# Recognition of a Sigma-70-like Protein by a Helical Minibinder

A surface that mixes hydrocarbon with charge poses a double problem: a partner must cover nonpolar side chains without stranding charged groups away from water. The target here, a Sigma-70-like protein from Lentzea (possibly a single domain of it), presented such a surface, with leucine, valine and isoleucine lying among arginines.

Target sequence: MSSSTLPGSWPLVVLTDEQHEVLRLRVVHGLSAEQAALVLGSTPAEVRLVQHQALEALRAVITGSWPLPP

Starting minibinder, 80 residues: MSAEERADIRADRQERALKRRAYERKKKIEKENPGPPKSEAPRQELSDVLVGFEFLGLLALLRKRLGAEAVRELFKALAQ

All structures and binding effects described here were computed, and none was measured. Each step mutated the best design so far, and only improvements were carried forward. Residues belong to the binder unless assigned to the target.

## E54->W + L78->D

With E54->W + L78->D, predicted binding got worse. E54, in helix 2, had hydrogen-bonded to target H52 and rested on target L55. L78, in helix 3, had touched target L23 and made a backbone hydrogen bond to target H20. The variant could not be placed reliably, and neither mutation could be blamed alone.

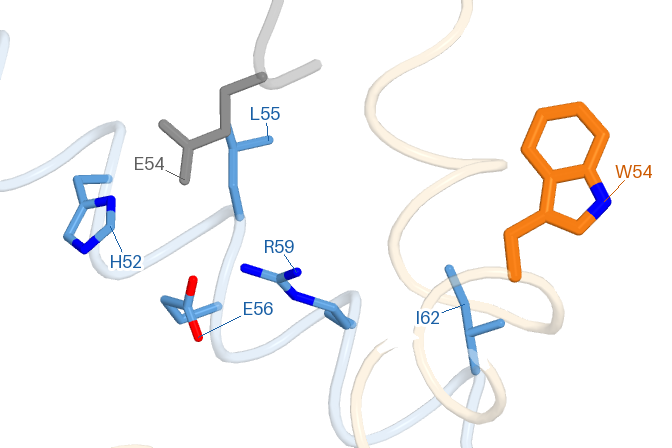
E54->W overlaid on the earlier pose near target H52, L55 and R59, with the old side chain gray, the new one orange and target residues blue. These views use one predicted model apiece and draw its polar contacts as dashes; only those that persist from model to model count as bonds in the text.

## L58->S + E69->W

Mutant L58->S + E69->W showed diminished binding in the prediction. Binder L58, in helix 2, had lain against target L58, R59 and I62, whereas E69, in helix 3, had no lasting partner. Serine plausibly gave up nonpolar contact, although no dependable complex emerged to show it.

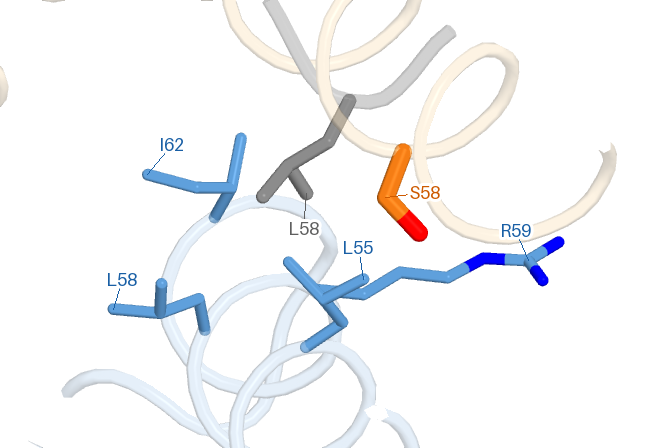
L58->S beside target L55, L58, R59 and I62.

## L58->Q

Once L58->Q was introduced, the design was predicted to be a weaker binder. Its placement was uncertain, but this single change suggested that a polar amide substituted poorly for leucine beside target L58 and I62.

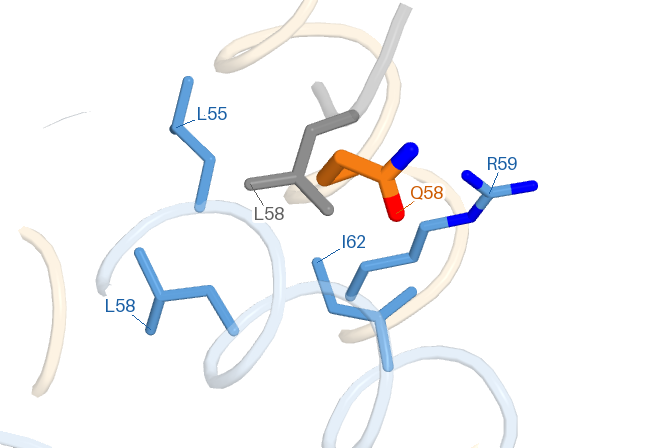
L58->Q with target L55, L58, R59 and I62.

## E69->Y + L78->S

With E69->Y + L78->S introduced, computed affinity fell. No binding arrangement was clearly favored. Since E69 had lacked a stable contact, removing leucine from beside target L23 seemed the likelier cause, though it was not isolated.

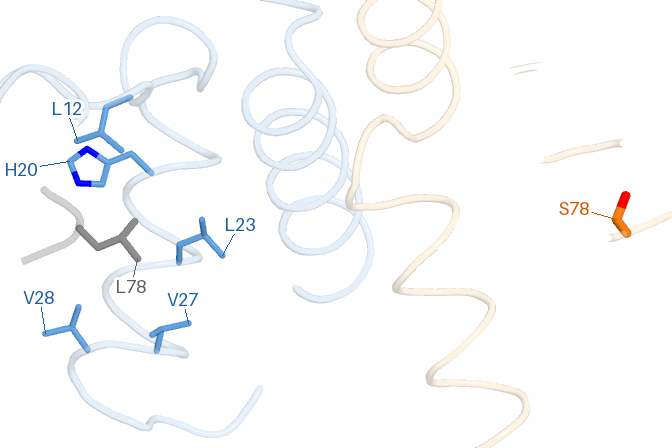
L78->S overlaid on the earlier pose near target H20, L23 and V27.

## L18->F

Against the starting design, L18->F was predicted to bind far more strongly. In helix 1, leucine had only grazed target V27, whereas phenylalanine settled against it, presumably because the larger ring spanned the gap. R21 also gained contact with target G30, and E54 packed against target H52. This became the best design so far.

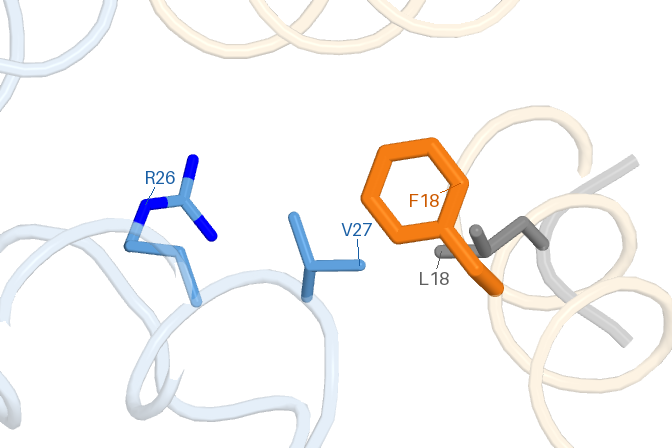
L18->F beside target R26 and V27.

## L58->M + A77->I

When it came to L58->M + A77->I, modelled binding got much worse. Methionine retained target L58 and I62 but lost target R59. In helix 3, isoleucine kept alanine's contacts with target P11, L12 and H20, yet neighboring L78 lost its backbone hydrogen bond to that histidine. Either the flexible methionine or the bulkier isoleucine could have disturbed the fit.

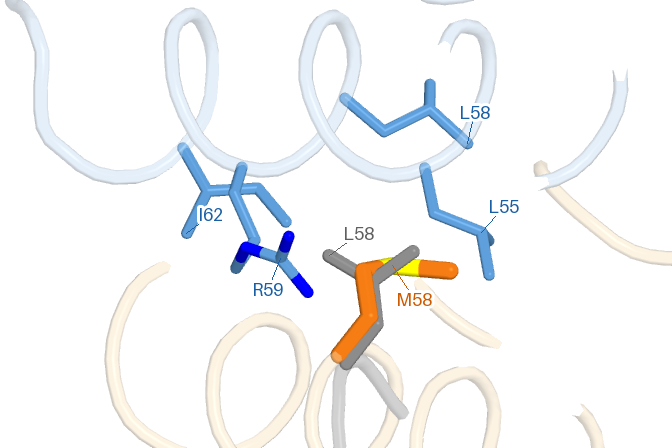
L58->M among target L55, L58, R59 and I62.

## E54->V + L62->W

Mutant E54->V + L62->W had sharply diminished predicted binding. Valine could not reproduce glutamate's hydrogen bond to target H52 or its salt bridge to target R59. Tryptophan may have crowded the spot where L62, in helix 2, had met target W10 and I62. Without a trustworthy structure, both explanations remained tentative.

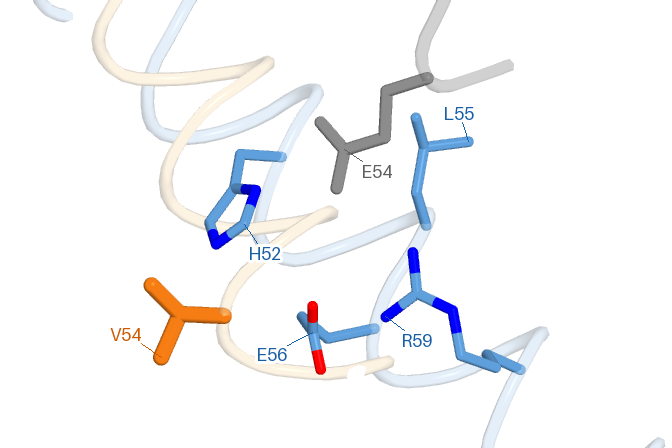
E54->V overlaid on the earlier pose near target H52, L55, E56 and R59.

## P42->A + Q44->E

Once P42->A + Q44->E entered helix 2, the design became a tighter binder in the model. Glutamine had scarcely reached target R48, while glutamate formed a salt bridge with it. Position 42 had no persistent contact either way, although alanine generally suits a helix better than proline. F55 also gained target L23, and binder L58 gained target L55. Both mutations were kept, their contributions unresolved.

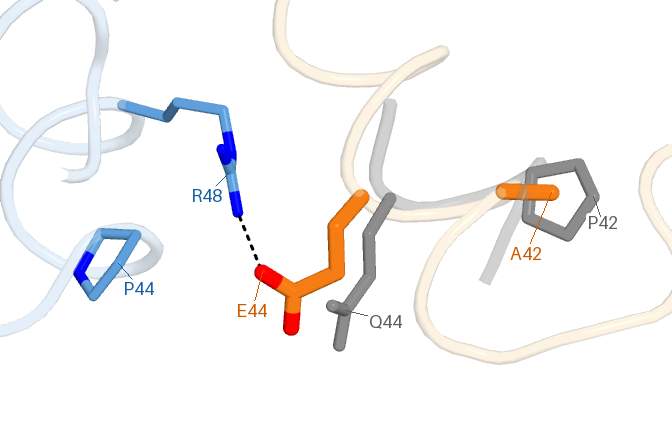
P42->A + Q44->E with target P44 and R48.

## L74->V

With L74->V in helix 3, expected affinity fell. Leucine had touched target P11 and L58, but valine reached only the proline, probably because it was a carbon shorter. S47 and V51 also lost their packing against target R48.

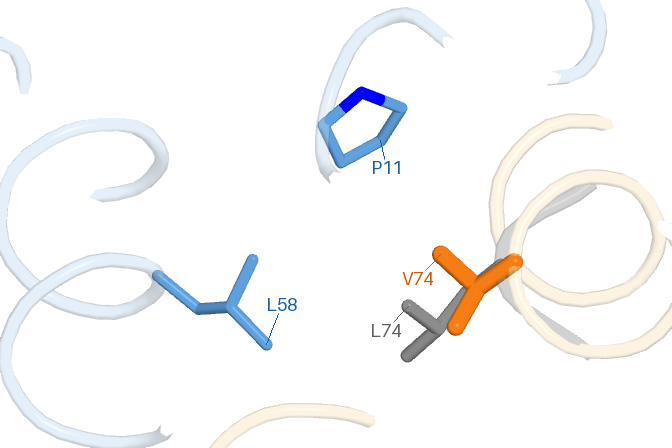
L74->V beside target P11 and L58.

## V51->F

Compared with the best design so far, V51->F gave stronger predicted binding. In helix 2, valine had contacted target R48 and Q51, while the ring spread across target L23, R26, V27, Q51 and L55. D48 lost a salt bridge to target R48 but gained a hydrogen bond to the backbone of target A33, and E54 exchanged its bond to target H52 for a salt bridge to target R59. Broader nonpolar burial was the likely benefit, and F51 was retained.

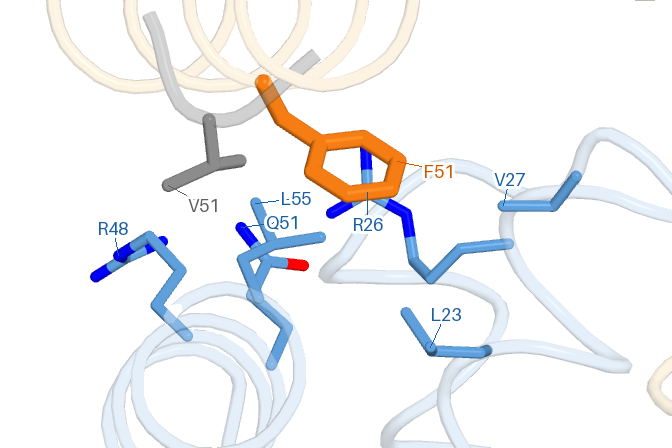
V51->F among target L23, R26, V27, R48, Q51 and L55.

## D48->N

As for D48->N, predicted binding stayed about where it was. This helix 2 position traded its salt bridge with target R26 for hydrogen bonds to target R26 and R48, while holding on to target S32 and A33. The neutral bonds apparently compensated, and D48 stayed.

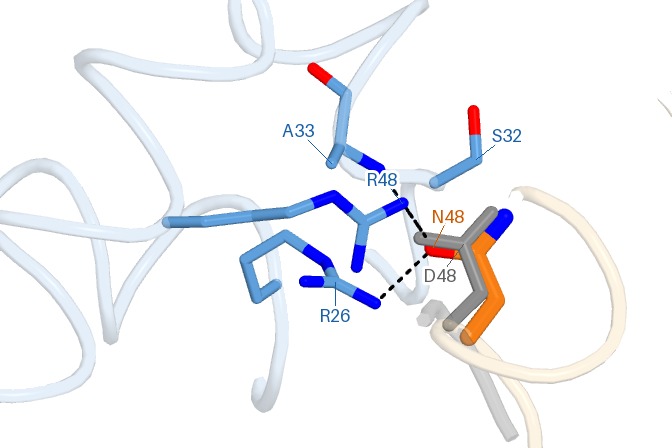
D48->N with target R26, S32, A33 and R48.

## L58->D + L61->W

Mutant L58->D + L61->W showed reduced computed binding. Aspartate formed a salt bridge with target R59 but surrendered leucine's contact with target I62. Farther along helix 2, tryptophan kept target I62 and added target T63. The new ion pair may not have repaid the lost nonpolar packing, though tryptophan's share was unknown.

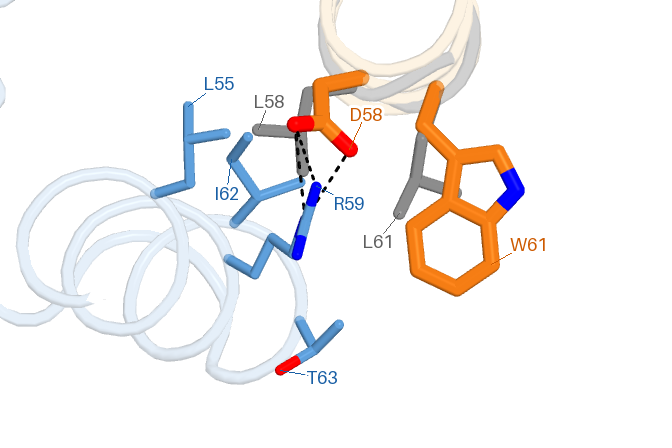
L58->D + L61->W beside target L55, R59, I62 and T63.

## R21->T

Once R21->T was introduced, the binder was predicted to be neither appreciably tighter nor weaker. Threonine gave up arginine's contact between helix 1 and target G30, which therefore seemed to contribute little. R21 remained.

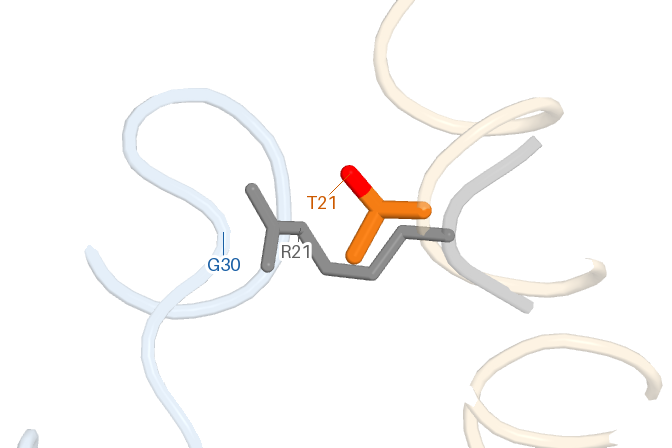
R21->T near target G30.

## E54->I

With E54->I introduced, modelled affinity fell steeply. Isoleucine still touched target L55 but could not pair with target R59. In helix 1, R21 and R25 also lost their contacts with target G30. The carboxylate appeared to supply something that hydrocarbon alone could not.

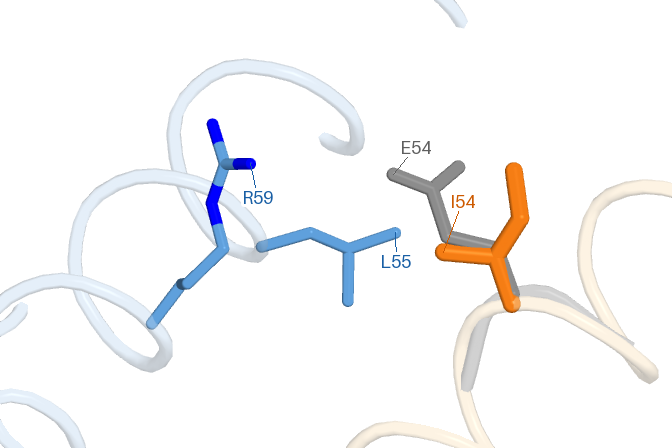
E54->I with target L55 and R59.

## F75->Y

Set against the best design so far, F75->Y was roughly equivalent in predicted binding. Either ring at this helix 3 position lay against target V27, and the hydroxyl found no new partner. F75 was left in place.

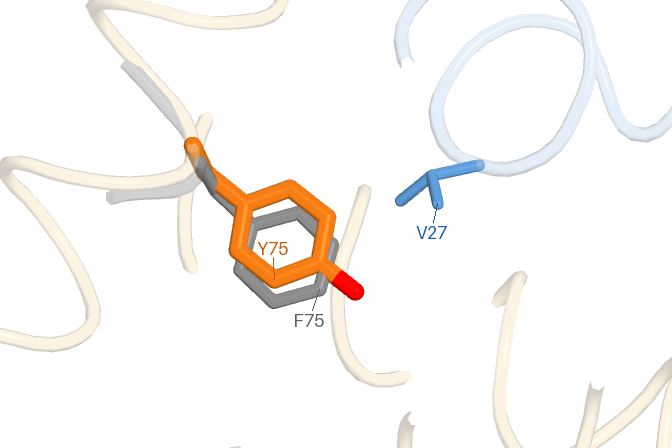
F75->Y beside target V27.

## F18->I

In the case of F18->I, computed binding got far worse. Isoleucine did not sustain the contact with target V27, and R21 and R25 lost their hold on target G30. Like leucine before it, this aliphatic side chain seemed to lack the ring's reach.

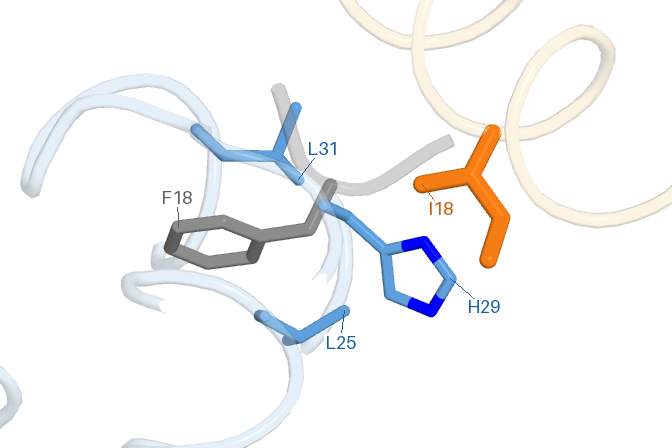
F18->I, with the old binder overlaid on the new pose, near target L25, H29 and L31.

## L61->Y

Mutant L61->Y essentially preserved predicted binding. Tyrosine maintained leucine's contact with target I62 and extended to target T63, but the extra contact brought no evident benefit. The mutation was not adopted.

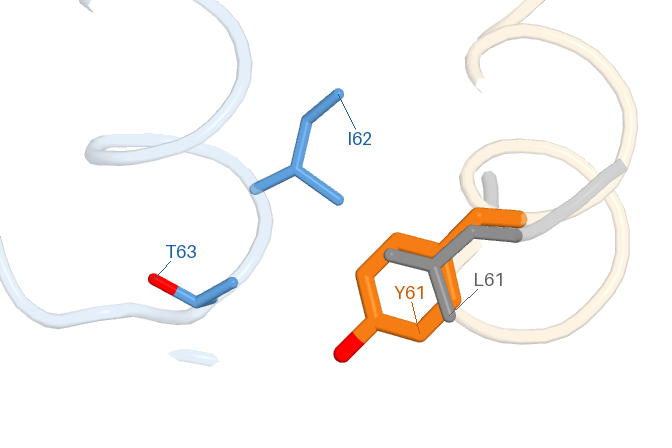
L61->Y with target I62 and T63.

## The resulting design

The best design overall carried L18->F + P42->A + Q44->E + V51->F. It was predicted to bind far better than the start, with a confidently modelled interface.

Final sequence: MSAEERADIRADRQERAFKRRAYERKKKIEKENPGPPKSEAAREELSDVLFGFEFLGLLALLRKRLGAEAVRELFKALAQ

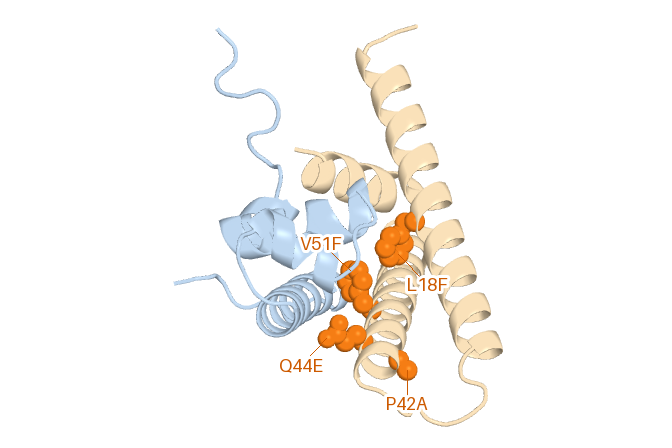
The whole final complex, with the target pale blue, the binder pale orange and side chains that differ from the start as orange spheres.

## What the target wants from a binder

The predictions favored phenylalanine at binder positions 18 and 51, both reaching target V27, with F51 also covering target L23 and L55. They favored leucine at 58, against target I62, and at 74, against target P11 and L58. Retaining L62, A77 and L78 also looked prudent, although these were changed only in pairs.

Among polar groups, the predictions favored glutamate at 54, opposite target R59. A42 and E44 helped as a pair, but in the final model E44 lay near the like-charged target E34 and no longer bridged to target R48, so that salt bridge could not be considered essential. Position 48 accepted aspartate or asparagine, 21 tolerated threonine, and 61 and 75 tolerated tyrosine.

The changes to avoid, by these predictions, were smaller aliphatic residues at 18, 51 or 74, polar residues at 58 and probably 78, and nonpolar replacements for the carboxylate at 54.